# Shaping a nanobody interface on the UPF0125 protein KDG44_14005

The surface covered by this nanobody had two parts: a helix with alanine, valine and isoleucine on its face, and a stretch of loops dotted with prolines and acidic side chains. Both belonged to the UPF0125 protein KDG44_14005 from Pseudomonadota, whose sequence here may represent a single domain.

Target: MRIQVELAWSPRAGEVQLLTLTLPQGATIADAIAKAVARGVWDSPPELAPAVWGRARDASHPLRDGDRLELLRPLAADPMEARRRRHRGARQAKK

Starting nanobody (VHH): QVQLVESGGGLVQAGGSLRLSCAASGFTSSIILGGWYRQAPGKEREFVAAIIMSGGTTYYADSVKGRFTISRDNAKNTVYLQMNSLKPEDTAVYYCAVLVYSPERPYWVSFYWGQGTQVTVSS

Here is the predicted structure of the unmutated complex.
């Protein structure tokens, strides 16, 4: 049995692309990410927040037929604030 | 600190085989997905193969299907790429990548990249 999941992802700020993924029944968000990576979707973004119907879910969350999966990176209203946050985060991650 | 150590690259004649390894350490959560990418001189980095660490499901670029096999050892946090029937077109720097949970944000995931290992296939 197969399921279809709509993937929305943002390759650039202000841009959303839609992709329909066909996955086996019981597939998780991790399976969807792997399929998206296989298509070259991930060559740019370093961090992503998976969500199903707008609710944050971890990568082991099971998907259902007709689910909308969002793989979006953080968007900031202020580019300088986003830059400051990434700088602080990178420094702390190196500790 | 997340560290990826790639090994197994080198020079091989066309038709030969190599096995790449990528050992991952320095993280607080399980690897979700491991993968290999490559970049040939003058070209963009391209996808080669990926594996879901928990279930072992694999994905391949069309150009390597039937010749390359990705596998993993969850106990060692290691991902492997067996490369058979190598062609000069496979010459590239091969980069390991892993997807792990971000340490600072719940549910967020991050990619980490290795430094790369050179694979050269002579005709």
């Amino acid at each position: 049995m197969r399921i279809q999941v709509e993937l929305a992802w943002s390759p650039r700020a202000g841009e959303v692309q839609l992709l329909t993924l066909t996955l086996p029944q019981g597939a998780t968000i991790a399976d969807a990410i792997a399929k998206a990576v296989a298509r070259g979707v991930w060559d740019s973004p370093p961090e992503l927040a998976p969500a199903v119907w707008g609710r944050a879910r971890d990568a082991s969350h099971p998907l259902r037929d007709g689910d909308r999966l969002e793989l979006l990176r953080p968007l900031a209203a202020d580019p300088m604030e986003a830059r400051r946050r990434r700088h602080r985060g990178a420094r702390q991650a190196k500790k | 600190q997340v560290q990826l150590v790639e090994s197994g690259g080198g020079l091989v004649q066309a038709g030969g085989s190599l096995r790449l390894s990528c050992a991952a350490s320095g993280f607080t959560s399980s690897i979700i997905l491991g993968g290999w990418y490559r970049q040939a001189p003058g070209k963009e980095r391209e996808f080669v193969a990926a594996i879901i660490m928990s279930g072992g499901t694999t994905y391949y670029a069309d150009s390597v299907k039937g010749r390359f096999t990705i596998s993993r050892d969850n106990a060692k946090n290691t991902v492997y790429l067996q490369m058979n029937s190598l062609k000069p077109e496979d010459t590239a720097v091969y980069y390991c990548a892993v997807l792990v949970y971000s340490p600072e944000r719940p549910y967020w995931v991050s990619f980490y990249w290795g430094q790369g290992t050179q694979v050269t296939v002579s005709s």

Residues are numbered sequentially along each chain, not by an antibody scheme. The nanobody's CDR1, CDR2 and framework met the target helix around A30 to A38, while CDR3 also reached the target loops around E47 and D58. All structures and binding effects here were predicted by computer, and none was measured.

Every change was made in the nanobody. Each variant was built on and compared with the baseline, meaning the best design so far.

## Y59R + Y107D

In CDR2, Y59 rested on target A34 and K35, while Y107 in CDR3 lay against target A56, R57 and D58. By the model, the variant was far less likely to bind, and it had no reliable pose. Arginine near a target lysine and aspartate near a target aspartate could each have caused repulsion, but their effects could not be separated.

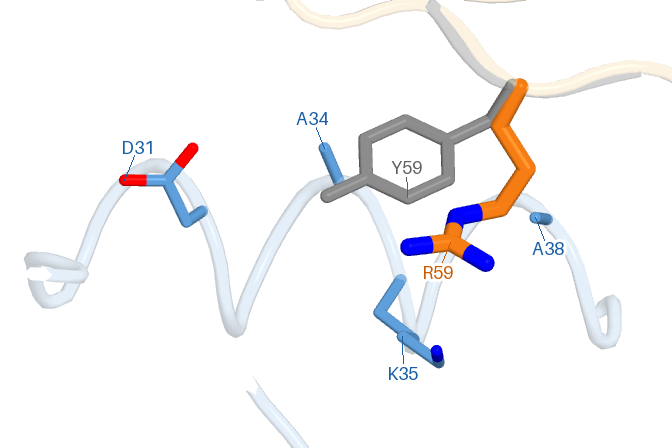
Y59R near target D31, A34, K35 and A38, with the variant laid onto the earlier pose (old side chain gray, new one orange, target residues blue). In every panel, a dashed line is a polar contact in that particular model; the text counts only contacts that most of the models share.

## S102P

S102 of CDR3 formed a hydrogen bond to target E47. Proline was computed to be about neutral and was not kept. It only grazed E47, and the pose shifted: nanobody W113 gained target P45, while Y59 and Y101 lost some contacts. The serine's bond appeared dispensable.

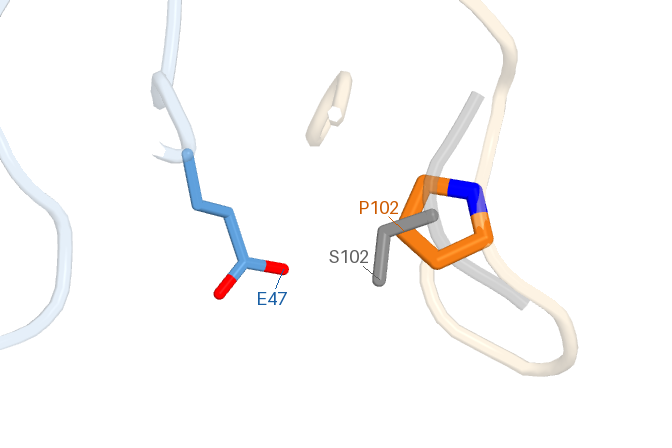
S102P beside target E47.

## I52F

I52 in CDR2 sat against A30 and D31 of the target helix. Phenylalanine was computed to be strongly unfavorable. No dependable pose emerged, perhaps because the rigid ring needed more room than the helix face allowed.

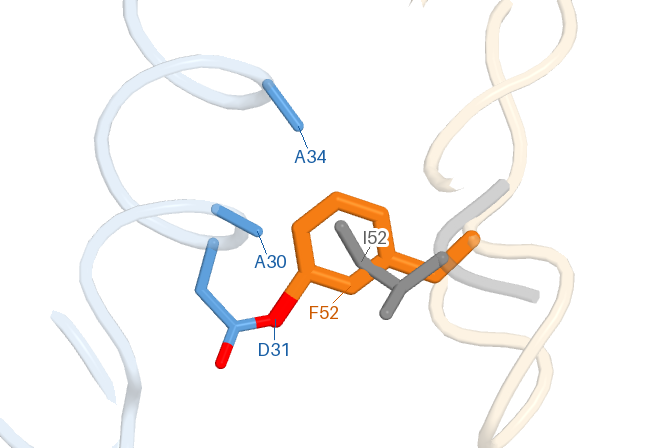
I52F with target A30, D31 and A34.

## L33Y + Y59F

L33 of CDR1 touched target A34, and Y59 of CDR2 touched target A34 and K35. The pair made binding far less likely, by the model, and left the pose uncertain. A ring at position 33 may have crowded the helix, although the loss of the hydroxyl at 59 could also have mattered.

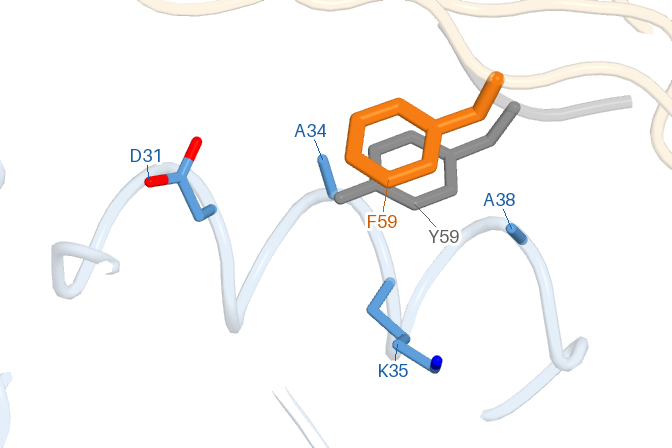
Y59F near target D31, A34, K35 and A38.

## Y107G

Y107 spread its ring from CDR3 across target A56, R57 and D58. Removing the side chain was computed to be favorable, and this variant became the baseline. The pose shifted, with glycine barely reaching target P50 and R57. Shedding the ring probably let the loop settle better, a reminder that a side chain can make many contacts without helping.

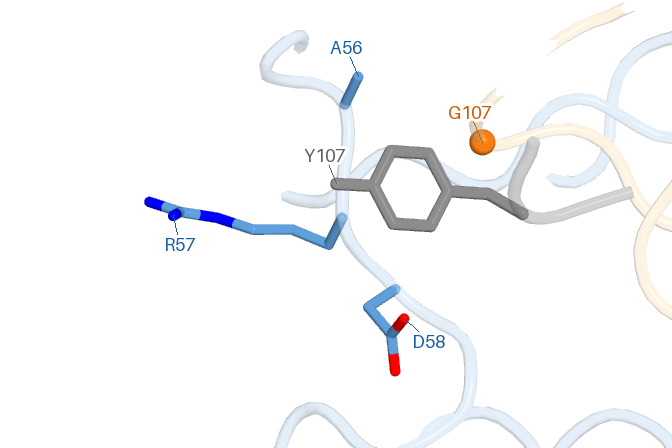
Y107G with target A56, R57 and D58.

## V109S + S110N

In CDR3, V109 formed a backbone-to-backbone hydrogen bond with target L48 and nestled against L48 and P50. Its neighbor S110 hydrogen-bonded to target E47. This variant was much less likely to bind, by the model. Serine kept the backbone bond but lost the nonpolar packing, and asparagine touched E47 without bonding to it. Either loss might have contributed.

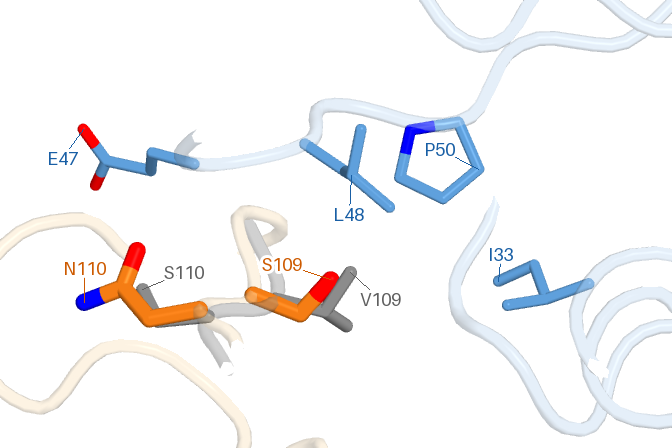
V109S + S110N among target I33, E47, L48 and P50.

## R105F + V109F

R105 in CDR3 made a salt bridge with target E47, while V109 held its backbone bond to target L48 and its contacts with L48 and P50. Two phenylalanines were computed to be highly unfavorable. F105 scarcely met E47, whereas F109 kept the backbone bond and touched target I33, P50 and A59. Replacing a charge partner with a nonpolar ring may have hurt, but neither change was tested alone.

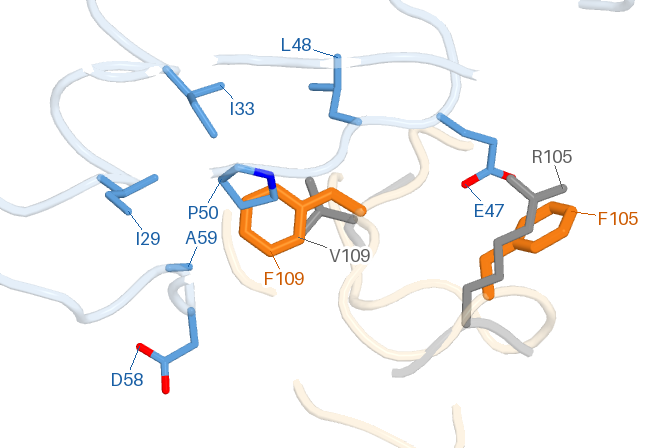
V109F and R105F with target I29, I33, E47, L48, P50, D58 and A59.

## I32R

I32 of CDR1 leaned on target A59. With arginine there, the nanobody was less likely to bind, by the model. R32 formed a salt bridge with target D31, but the pose moved. Nanobody Y37 lost target V37, and I52 left target A30 and D31 for A34. Despite further gains by nanobody A50 and Y59, the new charge pair apparently did not repay the disturbed packing.

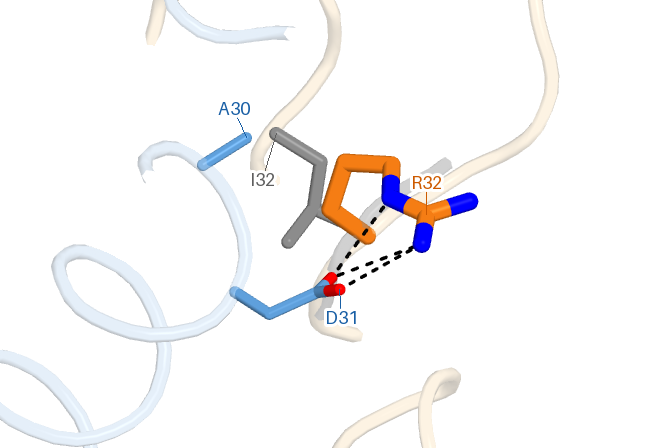
I32R near target A30 and D31, with the old binder laid onto the new pose.

## F111M

The CDR3 ring of F111 lay against target I33 and P45. Methionine was computed to be unfavorable. In a shifted pose, it touched target W42 instead and made a backbone hydrogen bond with P46. A flexible chain probably filled the space between helix and loop less well than a flat ring.

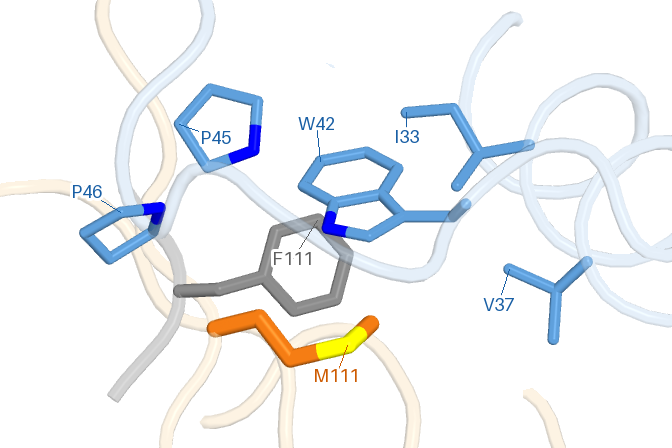
F111M amid target I33, V37, W42, P45 and P46.

## F111W

Here the same phenylalanine, in contact with target I33 and P45, became tryptophan. By the model, binding was more likely, and the change entered the baseline. W111 covered target V37 and P45 and hydrogen-bonded to the backbone of P46, while nanobody S110 gained packing against target E47. Tryptophan offers both a broad ring and an NH donor, a combination that seemed to suit this site.

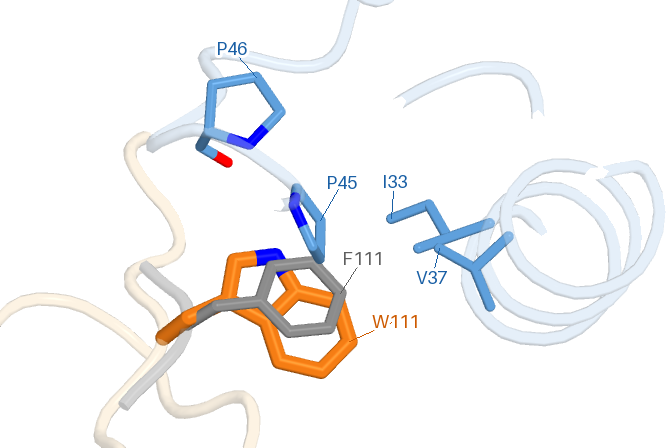
F111W with target I33, V37, P45 and P46.

## T57G + S110T

T57 in CDR2 only brushed target D31, and S110 in CDR3 both touched and hydrogen-bonded to target E47. Together the changes were computed to be favorable, and both were carried forward. G57 had no lasting target contact, and T110 lay against E47 without the bond. These contacts did not explain the gain or show which change supplied it.

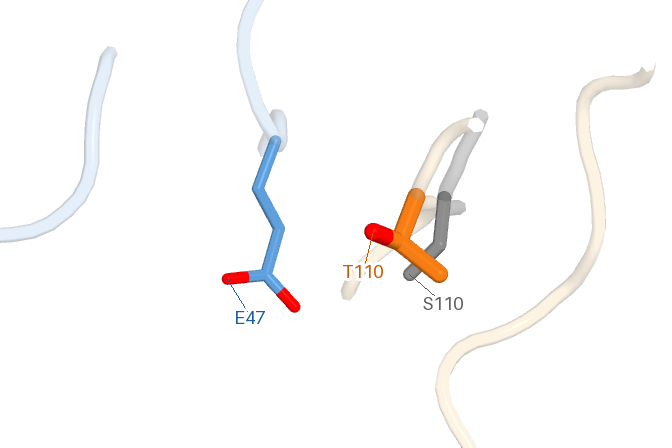
S110T beside target E47.

## Y101I

Y101 in CDR3 rested on target D58 and A59 and hydrogen-bonded to the backbone of A59. Isoleucine left this design far less likely to bind, by the model. It made no stable contact with the target, suggesting that this baseline relied on the tyrosine's reach.

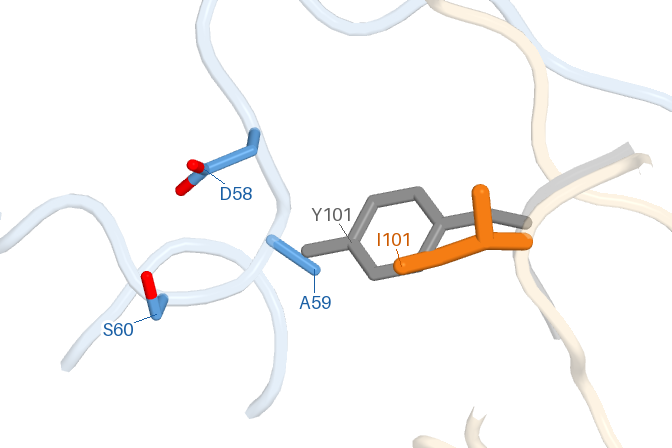
Y101I near target D58, A59 and S60.

## L33W

In the baseline, L33 of CDR1 fitted against target I33 and A34. The computed effect of tryptophan was strongly unfavorable. The new ring kept only target I33, which nanobody W111 now also touched, and nanobody R105 lost its salt bridge to target E47. As with the earlier tyrosine, a large ring may have been too bulky for this part of the helix.

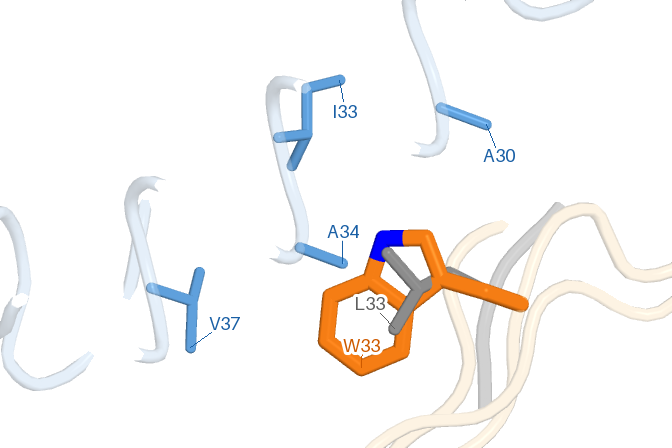
L33W with target A30, I33, A34 and V37.

## I52V + W108I

I52 of CDR2 contacted target A30 and D31, while W108 of CDR3 spanned target E47, L48, A49, R73 and P74. The variant with both smaller residues was more likely to bind, by the model, and became the baseline. V52 retained both contacts, and I108 kept E47, A49 and P74. Nanobody I32 and L33 gained target A30, and T110 formed a hydrogen bond to E47. Reduced bulk may have allowed closer seating, though the credit belonged to the pair.

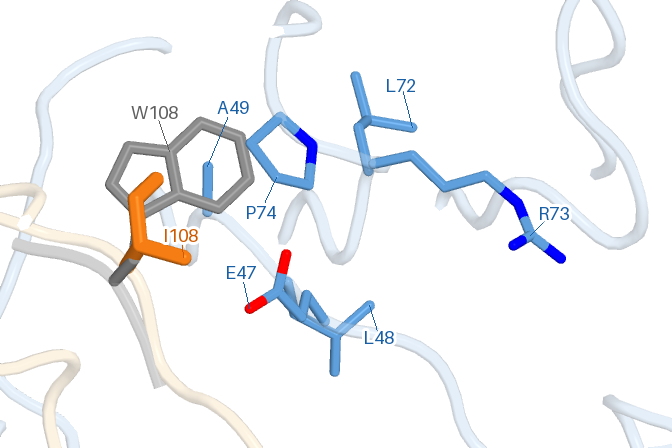
W108I among target E47, L48, A49, L72, R73 and P74.

## I32H + Y101E

I32 in CDR1 now touched target A30 and A59, whereas Y101 in CDR3 had only its hydrogen bond to the target A59 backbone. The model rated binding about equally likely, so the baseline stood. H32 kept A59 alone, and E101 sat near the like charge of target D58. Any repulsion was apparently mild or offset.

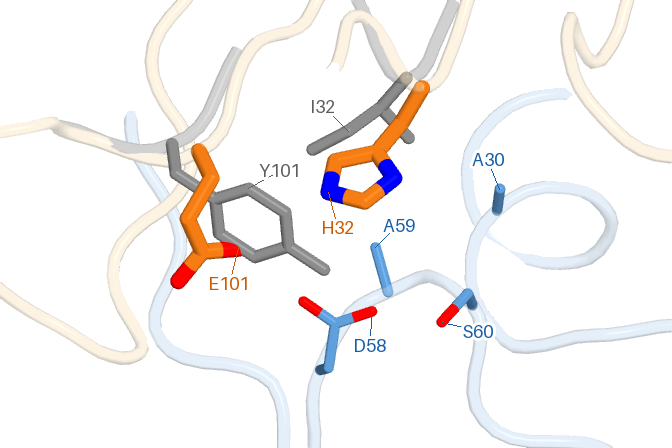
I32H + Y101E near target A30, D58, A59 and S60.

## E104K + G107S

Within CDR3, E104 had no persistent target contact, and G107 skimmed target L48, A49 and P50. The pair was computed to be roughly neutral and was not adopted. K104 also found no partner, and S107 skimmed the same residues. Nanobody R105 lost its salt bridge to target E47, so that bridge seemed inessential in this variant.

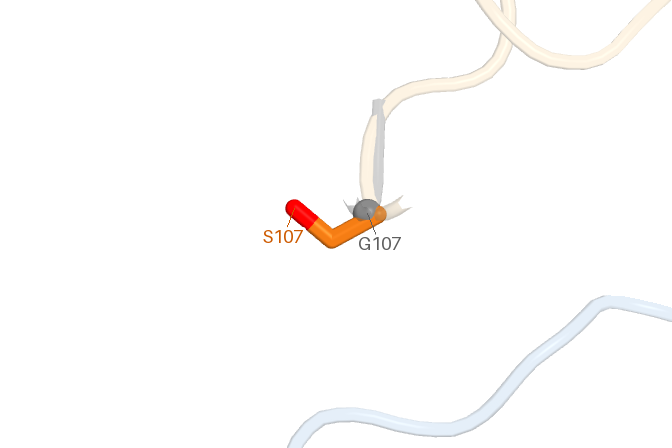
G107S, with no target residue close enough to be drawn.

## S102D

By this stage, S102 in CDR3 had no regular contact with the target. Aspartate made little difference to the modelled likelihood of binding, and serine stayed. D102 lay near the negative charge of target E47, and nanobody I108 and T110 lost their packing on that residue. As with proline, the position appeared tolerant.

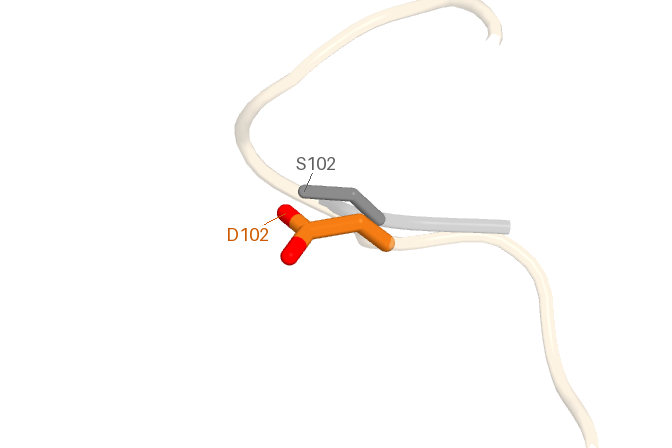
S102D, with no target residue near enough to be shown.

## Y101K + V109Y

In CDR3, Y101 bonded to the backbone of target A59, and V109 bonded to the backbone of target L48 while touching L48 and P50. The computed effect was about neutral, leaving the baseline in place. K101 formed a salt bridge with target D58. Y109 kept the L48 bond, touched P50 and A59, and hydrogen-bonded to D58 and the A59 backbone. Position 109 could therefore accommodate a ring in this setting, although the added bonds brought no net gain.

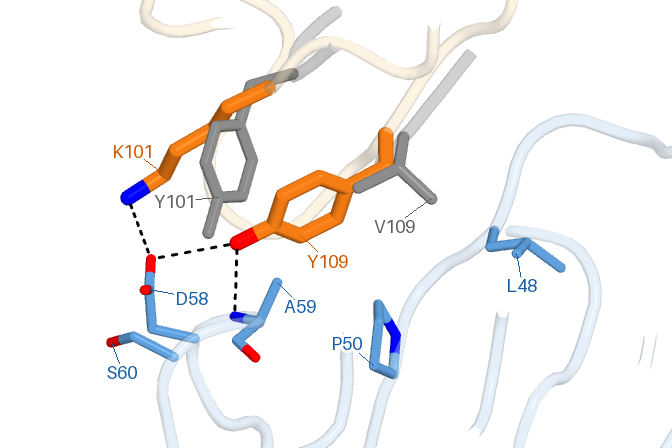
V109Y and Y101K with target L48, P50, D58, A59 and S60.

## Y101V

This change removed the CDR3 tyrosine that hydrogen-bonded to the target A59 backbone. By the model, the variant was about as likely to bind as the baseline, and it was not kept. Valine had no steady contact, just like the earlier isoleucine that fared so differently. Tyrosine may have mattered less once I52V + W108I was present and its packing had gone, but the contacts did not settle this.

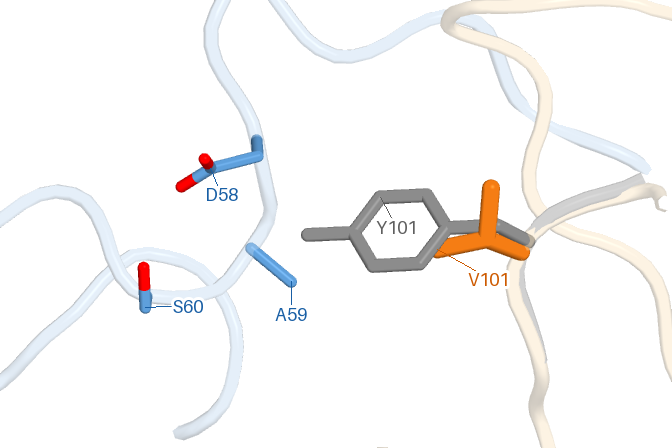
Y101V near target D58, A59 and S60.

## The overall best design

The best design carried I52V + T57G + Y107G + W108I + S110T + F111W. By the model, it was far more likely to bind than the starting nanobody, and its interface was predicted with confidence.

Final nanobody: QVQLVESGGGLVQAGGSLRLSCAASGFTSSIILGGWYRQAPGKEREFVAAIVMSGGGTYYADSVKGRFTISRDNAKNTVYLQMNSLKPEDTAVYYCAVLVYSPERPGIVTWYWGQGTQVTVSS

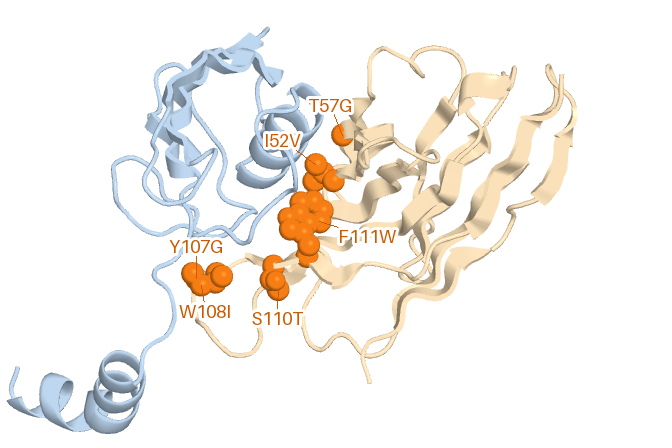
The whole final complex, with the target pale blue, the nanobody pale orange and side chains that differ from the start as orange spheres.

## What the predictions favored

On the target helix, the predictions favored compact nonpolar side chains at nanobody positions 32, 33 and 52. Nanobody L99 touched target I33, framework Y37 and F47 covered target V37, and Y59 met target D31, A34 and K35. None of these four was changed alone.

Along the target loops, the clearest preference was for tryptophan at nanobody position 111, against target V37 and P45 and bonded to the P46 backbone. Nanobody V109 supplied a backbone bond to target L48 and packing on P50, while R105 and T110 offered polar partners to target E47. Glycine was preferred to tyrosine at nanobody position 107, and isoleucine at 108 succeeded as part of a pair. Y101 was the safest choice beside target A59, although the best design tolerated replacements.

The predictions argued against large rings at nanobody positions 33 and 52, arginine at 32, methionine at 111, and the pairs Y59R + Y107D, V109S + S110N and R105F + V109F. Neither newly introduced salt bridge came with a predicted gain. Overall, the model favored modest side chains against the helix, less bulk at nanobody positions 107 and 108, and a broad aromatic ring between the target's helix and loop.